Side-chain replacements in a nanobody against a DUF302 protein

The target is a DUF302 domain-containing protein from Planococcaceae.

Target sequence: MNTYIKETTKTRNEAIQAIEISLQQAKFGVLWNFDLSAKLEEKGVQPPAPYTVLEVCKPSIAANVLNESLLAGAFLPCKIVVYEEDEVIKIAMPLPTKLMEGFDNERILTEVKEAEQQLIRCIDQAAD

Starting nanobody, numbered sequentially along the chain: EVQLVESGGGLVQAGGSLRLSCVASGISVDGFMMAWYRQPPGNERDWVATINDYGTYYADSVKGRFTVSRDNAKNTLYLQMNSLEPEDTATYYCWDWMTEIWGQGTLVTVSS

Co-folded model of the target and the binder:
Amino acid sequence: MNTYIKETTKTRNEAIQAIEISLQQAKFGVLWNFDLSAKLEEKGVQPPAPYTVLEVCKPSIAANVLNESLLAGAFLPCKIVVYEEDEVIKIAMPLPTKLMEGFDNERILTEVKEAEQQLIRCIDQAAD
Amino acid sequence: EVQLVESGGGLVQAGGSLRLSCVASGISVDGFMMAWYRQPPGNERDWVATINDYGTYYADSVKGRFTVSRDNAKNTLYLQMNSLEPEDTATYYCWDWMTEIWGQGTLVTVSS
Repeated sequence: MNTYIKETTKTRNEAIQAIEISLQQAKFGVLWNFDLSAKLEEKGVQPPAPYTVLEVCKPSIAANVLNESLLAGAFLPCKIVVYEEDEVIKIAMPLPTKLMEGFDNERILTEVKEAEQQLIRCIDQAAD
Repeated sequence: EVQLVESGGGLVQAGGSLRLSCVASGISVDGFMMAWYRQPPGNERDWVATINDYGTYYADSVKGRFTVSRDNAKNTLYLQMNSLEPEDTATYYCWDWMTEIWGQGTLVTVSS
């Protein structure tokens, strides 16, 4: 699977707070925090589960990727989701190295690999 | 040109309070995300507090004692520091996430 997934005993809101804190410590910014399930309910569409989408970024990494390929920007920023499944809260991220391997560009892969490793540590810390 | 200029540091007795200011130019403090970091003598720069569009966030060591805020009219980020402890002694830096620019720092010394 091309996604990193971690379970946590925290509530969804506690997990979101924990990931936001670990991201701050790693100097990642949260560009977008979207409670997708709440938005669906607001519009009269029943979601299957509580579901929050975070989009996170370091500007220098984004700029370096765009300098190599403007098309690669379609896969930015990195996405982390926090959702409930089977009464367990999960924190998941599509792996940027897997999303971007098709560009066959070593500079892109180097940039996103370091970001990916840092984000995995942020998720692990948040799930603890 | 983006510039961040911190002020308000100084010597204070334990239990005291200080308010740090970070005046921004070339960017708006009402932007994406700004933060305070601190560097204790001989140590690494540690995260202290963040303000963004979703709220304010604090390191465990300062939670309940420090408050980050911003004043858009003065284009200034603040850090209100209450109940100061000697362990809070550090150079405090303002940081802008979008530009990744640091201020020059302002020294806070907390005496026992």

All structures and binding effects here are computed rather than measured, and may be mistaken.

The first candidate makes two replacements in the starting nanobody, our baseline: Phe32Val in CDR1 and Tyr54Ile in CDR2. Phe32 rests on the target's Leu31, while Tyr54 covers target Leu31, Trp32 and Asn33 and hydrogen-bonds to the Asn33 backbone. Predicted affinity holds steady. Val32 has no lasting contact and Ile54 only grazes target Val30, so both rings seem dispensable.

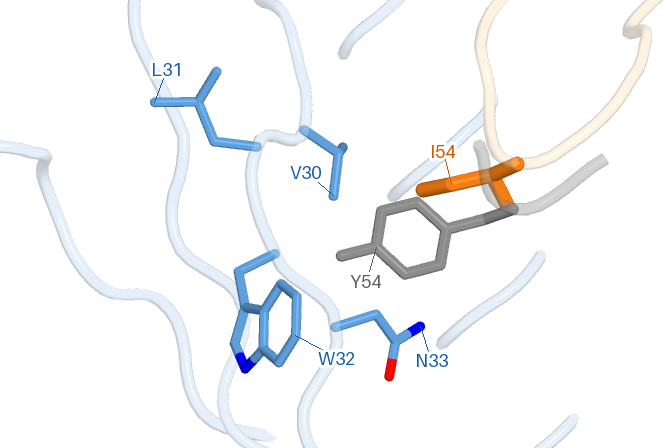
Tyr54Ile, with the old side chain in gray, the new one in orange, and target Val30, Leu31, Trp32 and Asn33 in blue. Throughout, dashed lines are the polar contacts of just the one model drawn; only those that persist from model to model count as bonds in the text.

Tyr57Lys replaces a CDR2 ring that leans on Glu20 in a target helix. The change is predicted to be neutral. Lysine forms a salt bridge with Glu20, perhaps just repaying the lost packing.

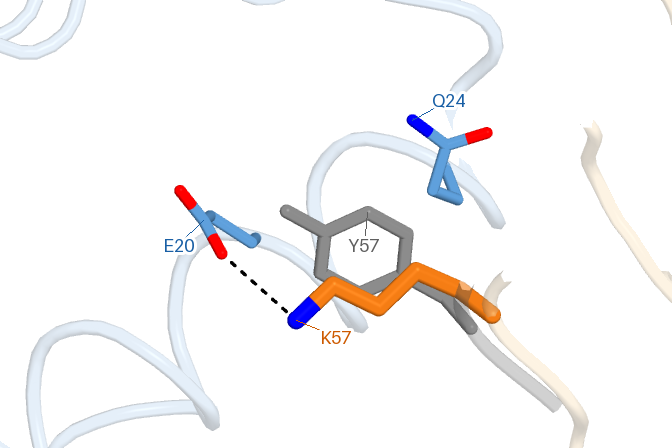
Tyr57Lys beside target Glu20 and Gln24.

Trp97Ile and Glu100Tyr alter CDR3 together. Trp97 lies across target Gly29, Leu31, Cys57 and Pro59 and hydrogen-bonds to the Cys57 backbone; Glu100 touches target Pro59 and hydrogen-bonds to Ser60. This candidate is predicted to bind far worse, with no reliable placement on the target. Losing the broad indole ring is a plausible cause, but the bulky Tyr100 could also contribute.

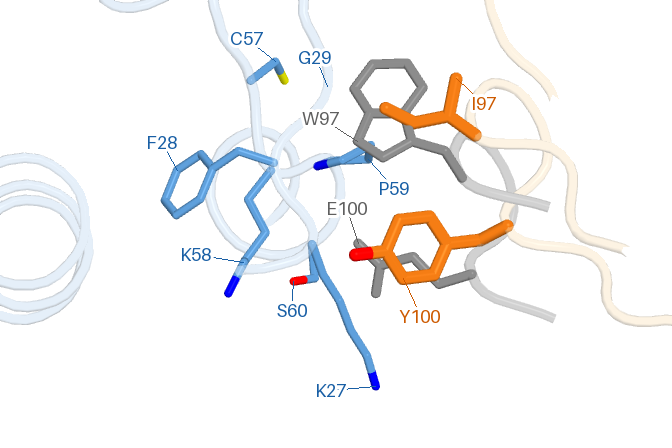
Trp97Ile and Glu100Tyr near target Lys27, Gly29, Cys57, Pro59 and Ser60.

Tyr54Leu removes the ring over target residues 31 to 33, and Glu100Asp shortens the acid that reaches target Ser60. Predicted affinity barely moves. Leu54 settles on target Val30 and Asp100 brushes target Lys27. The binder's Tyr57 also gains packing on target Gln24, and its Trp97 bonds to the Lys27 backbone, which may offset the losses.

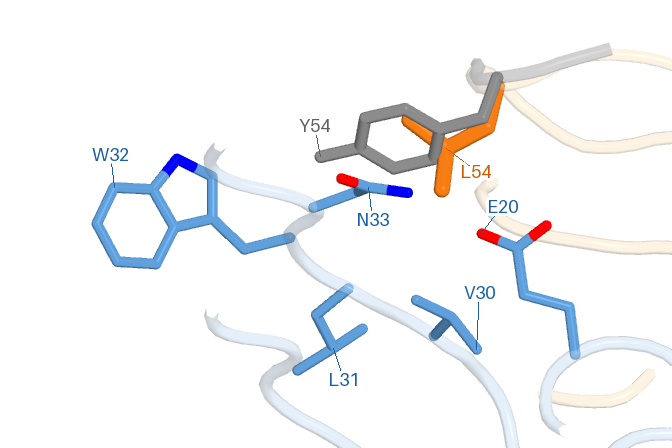
Tyr54Leu near target Val30, Leu31, Trp32 and Asn33.

Tyr54Phe strips only the hydroxyl from the binder's ring beside target Asn33. The candidate is predicted to bind about as well as the baseline. Phenylalanine still touches target Trp32 but lacks the backbone hydrogen bond, suggesting that this bond is worth little.

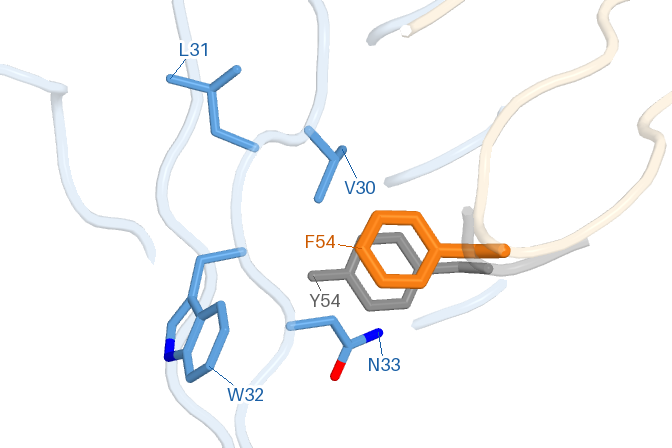
Tyr54Phe near target Leu31, Trp32 and Asn33.

Tyr54Asn puts a small amide in place of the same ring, which lies along a target strand. The predicted effect is neutral. Asn54 finds no stable partner, so even the packing here appears optional.

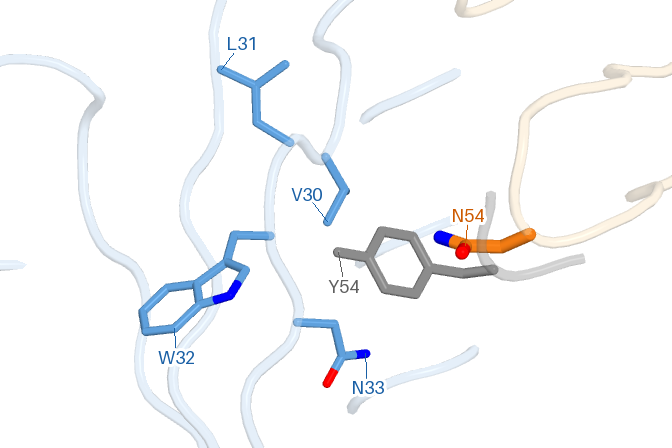
Tyr54Asn beside target residues Val30 to Asn33.

Met33Thr in CDR1 comes with Met98Lys in CDR3. Met33 packs against target Gln24 and Gly29, whereas Met98 only skims target Pro59. Predicted affinity falls, and the complex has no dependable arrangement. Threonine may be too short to fill methionine's place, or the new charge may be unwelcome; the pair cannot separate these ideas.

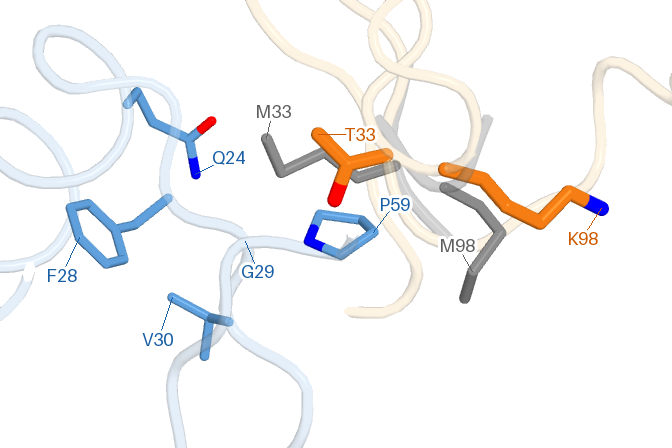
Met33Thr and Met98Lys near target Gln24, Gly29 and Pro59.

Tyr54Gly removes the side chain lying on target residues 31 to 33, while Glu100Asp again shortens the partner of target Ser60. Together they are predicted to be neutral. Gly54 makes no steady contact, but Asp100 forms a salt bridge with target Lys27. Binder Phe32 picks up target Val30 and Trp97 bonds to the Lys27 backbone, so contacts seem to be traded evenly.

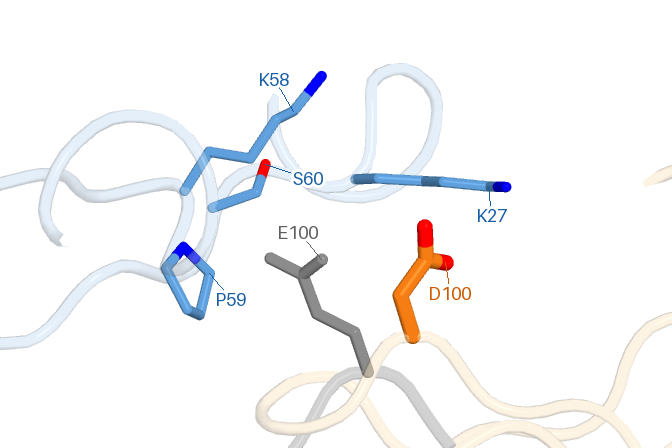
Glu100Asp among target Lys27, Lys58, Pro59 and Ser60.

Tyr54Thr offers a short, branched side chain where the ring meets target Trp32 and its neighbors. Predicted affinity is essentially unchanged. Thr54 holds no lasting contact, and binder Tyr57 gains packing on target Gln24. Position 54 looks permissive.

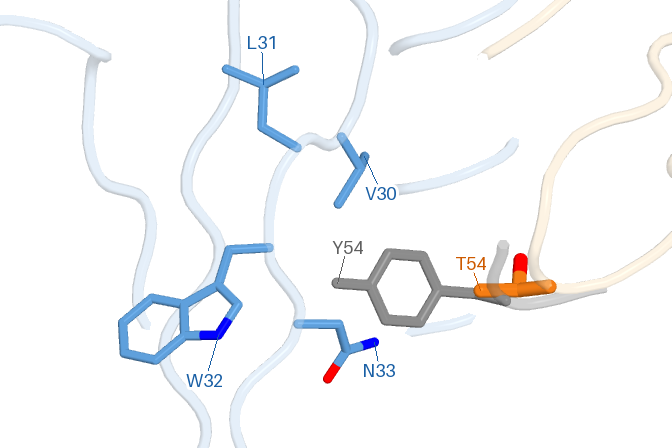
Tyr54Thr near target Val30, Leu31, Trp32 and Asn33.

Thr50Ile changes a CDR2 residue that both touches and hydrogen-bonds to target Gln24. It is predicted to be deleterious, and no trustworthy bound structure emerges. Isoleucine is larger and cannot hydrogen-bond through its side chain, so it may crowd the glutamine's polar amide while offering nothing back.

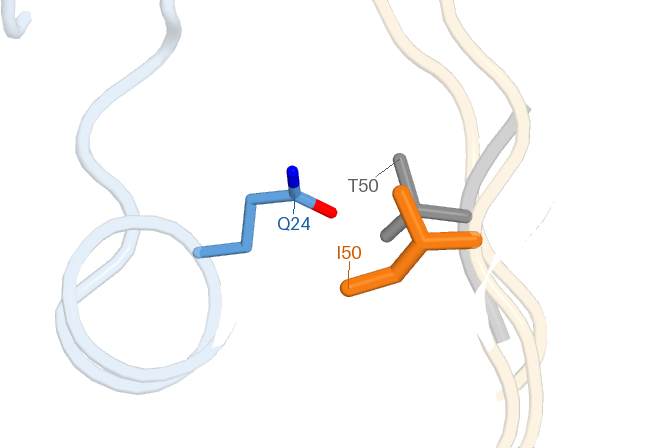
Thr50Ile beside target Gln24.

Trp97Leu and Met98Leu replace the ring spanning target Gly29, Leu31, Cys57 and Pro59 and its neighbor at the edge of Pro59. Predicted affinity falls sharply, leaving the binding geometry uncertain. Both candidates with an aliphatic residue at 97 have now fared poorly, which casts suspicion there, although each carries a second replacement.

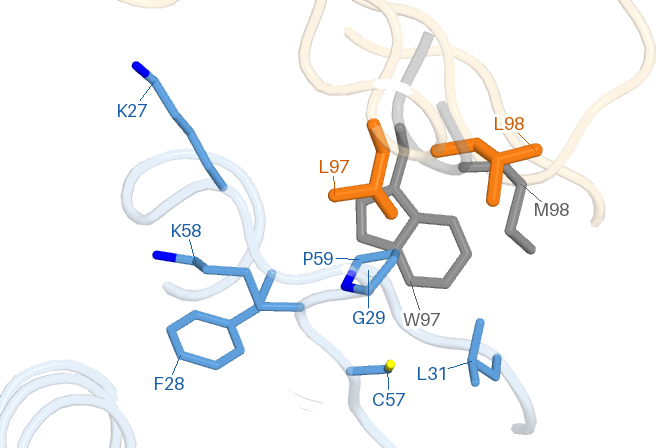
Trp97Leu and Met98Leu near target Gly29, Leu31, Cys57 and Pro59.

Tyr54Ser and Glu100Pro replace the binder residues that hydrogen-bond to target Asn33 and Ser60, respectively. The pair is predicted to bind much worse, with no convincing docked structure. Since position 54 accepts other small residues, proline is the likelier cause: it restricts the backbone and could distort CDR3.

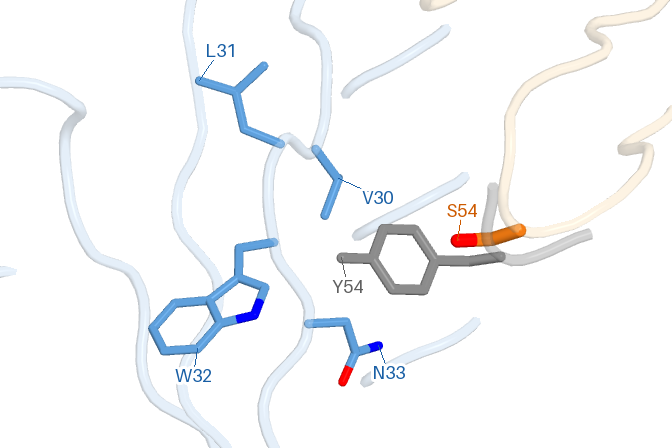
Tyr54Ser beside target residues Val30 to Asn33.

Met33Gln exchanges the thioether lying on target Gln24 and Gly29 for an amide of similar reach. Predicted affinity rises. Gln33 hydrogen-bonds to target Gln24, although binder Glu100 loses its packing on target Ser60. A long polar side chain probably suits this spot because it can satisfy nearby polar groups. This candidate becomes the baseline.

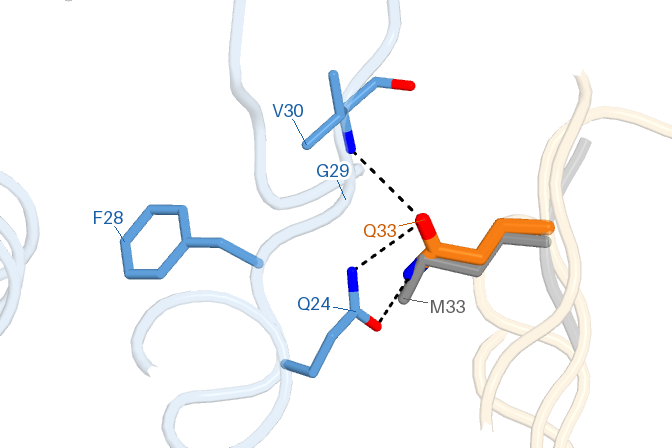
Met33Gln near target Gln24, Phe28, Gly29 and Val30.

In this baseline, binder Tyr54 touches target Val30, Trp32 and Asn33 and bonds to the Asn33 backbone. Replacing it through Tyr54His is predicted to be neutral. Histidine keeps all three packing partners and bonds to the Val30 backbone instead, an apparently even exchange.

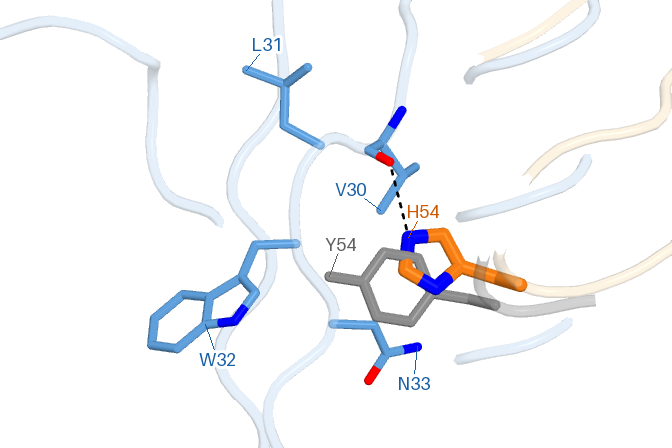
Tyr54His near target Val30, Trp32 and Asn33.

Tyr54Leu returns, now alone, removing the ring from those same three target residues. The candidate is predicted to bind neither better nor worse. Leucine touches target Val30 and Asn33, while binder Tyr57 loses a hydrogen bond it had made to target Glu20. Neither the ring nor that bond seems essential.

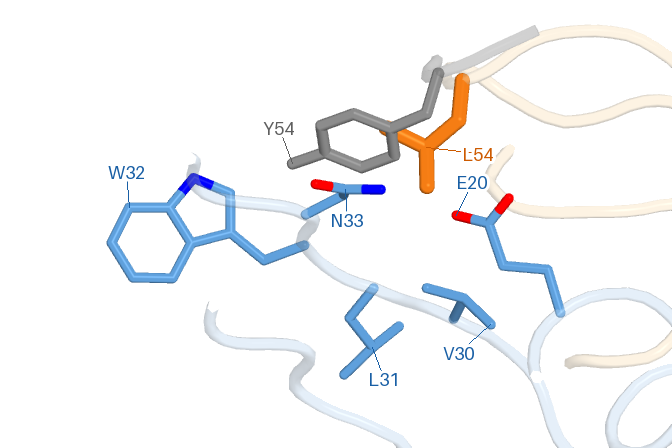
Tyr54Leu near target Glu20, Val30, Trp32 and Asn33.

Thr50Ser trims the binder residue bonded to target Gln24, and Trp97Asn replaces the ring across target Gly29, Leu31, Cys57 and Pro59. Predicted affinity stays about level. Ser50 keeps threonine's contacts, Asn97 bonds to the target's Lys27 backbone, and binder Phe32 gains packing on target Gly29 and Val30. These contacts may compensate for the lost ring, so tryptophan is not indispensable in this setting.

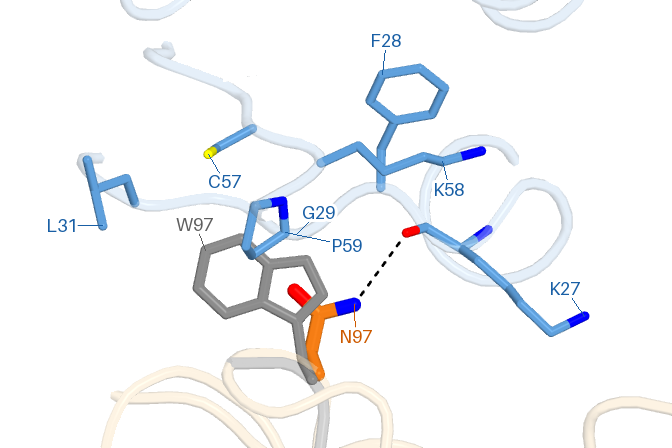
Trp97Asn near target Lys27, Gly29, Leu31, Cys57 and Pro59.

Gln33Thr shortens the binder's amide partner for target Gln24, while Tyr57Arg replaces a ring that touches and hydrogen-bonds to target Glu20. The combination is predicted to be strongly deleterious, and its position on the target is unresolved. Lysine was tolerated at 57 and Thr33 appeared in an earlier loss, so threonine is the stronger suspect, though it is never tried alone.

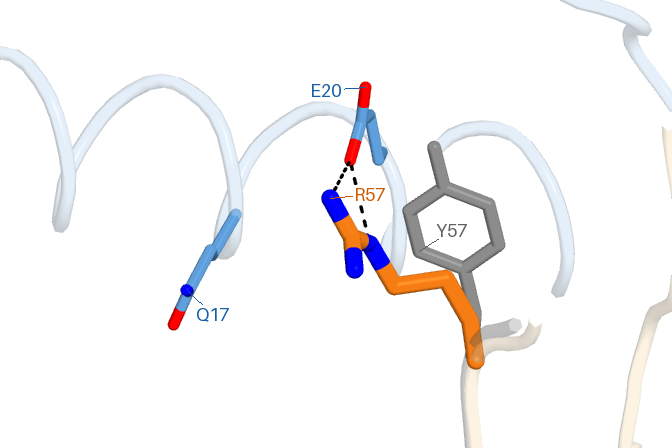
Tyr57Arg beside target Gln17 and Glu20.

Tyr57Ile replaces the same partner of target Glu20, and Glu100Asp shortens the acid bonded to target Ser60. This candidate is predicted to bind better. Ile57 packs on target Glu20 and Ile21, and Asp100 forms a salt bridge with target Lys27. In the binder's framework, Tyr37 gains a hydrogen bond to target Gln24, but Tyr37 and Trp102 leave target Lys27, and Trp47 leaves target Gln25. Nonpolar packing on the helix and the charge pair could both help. Both replacements enter the baseline.

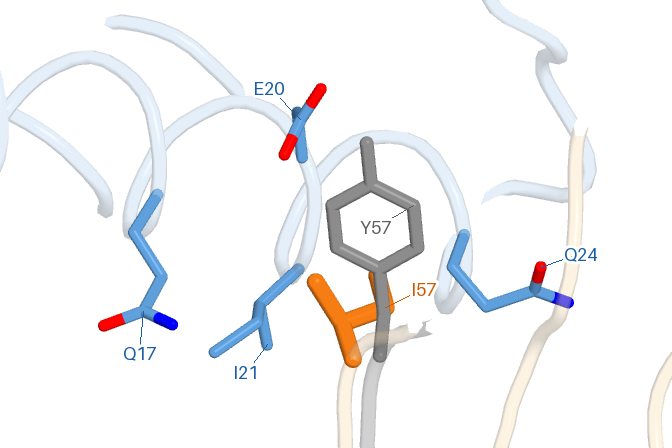
Tyr57Ile near target Gln17, Glu20, Ile21 and Gln24.

Thr50Gly removes the binder side chain bonded to target Gln24, and Ile57Tyr restores a ring where isoleucine touches target Glu20 and Ile21. Predicted affinity rises greatly. Gly50 scarcely meets Gln24, but Tyr57 now spreads over target Gln17, Glu20, Ile21 and Gln24 and hydrogen-bonds to Glu20. Binder Gln33 swaps its bonds to target Gln24 and the Val30 backbone for packing on Gln24 and a bond to the Phe28 backbone. Binder Trp47 regains target Gln25, while Tyr37 loses its bond to Gln24. Glycine may make room for the ring to lie along the helix, though neither replacement is isolated. Both are kept.

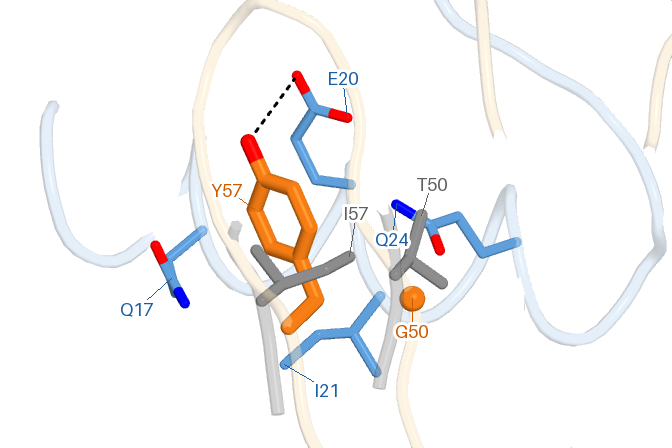
Ile57Tyr and Thr50Gly near target Gln17, Glu20, Ile21 and Gln24.

That candidate is the best overall. It differs from the start by Met33Gln, Thr50Gly and Glu100Asp, and is predicted to bind far better, with a confidently modelled interface.

Final nanobody: EVQLVESGGGLVQAGGSLRLSCVASGISVDGFQMAWYRQPPGNERDWVAGINDYGTYYADSVKGRFTVSRDNAKNTLYLQMNSLEPEDTATYYCWDWMTDIWGQGTLVTVSS

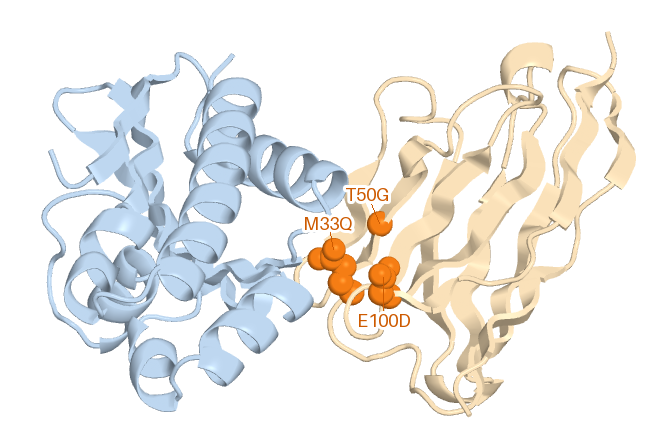
The final complex, with the target in pale blue, the binder in pale orange and the side chains that differ from the start as orange spheres.

On the target helix from Gln17 to Gln25, the predictions favor broad aromatic packing from binder Trp47 and Tyr57, hydrogen bonds to target Glu20 from binder Asn52 and Tyr57, and a small residue at binder position 50. They favor glutamine at binder position 33, long and polar enough to reach target Gln24 and the Phe28 backbone.

Beside the helix, binder Trp95 rests on target Lys27, and Trp97 bonds to that residue's backbone while covering target Phe28, Gly29, Leu31, Cys57 and Pro59, with Met98 also on Pro59. Tryptophan is the best-supported choice at 97, although asparagine is tolerated alongside Ser50. Either acid is acceptable at binder position 100, but the Asp100 salt bridge is not among the final contacts. Binder position 54 accepts many side chains, and Phe32 also appears replaceable.

The predictions argue against isoleucine at binder position 50. With less certainty, because these appear only in pairs, they also disfavor threonine at 33, isoleucine or leucine at 97, and proline at 100.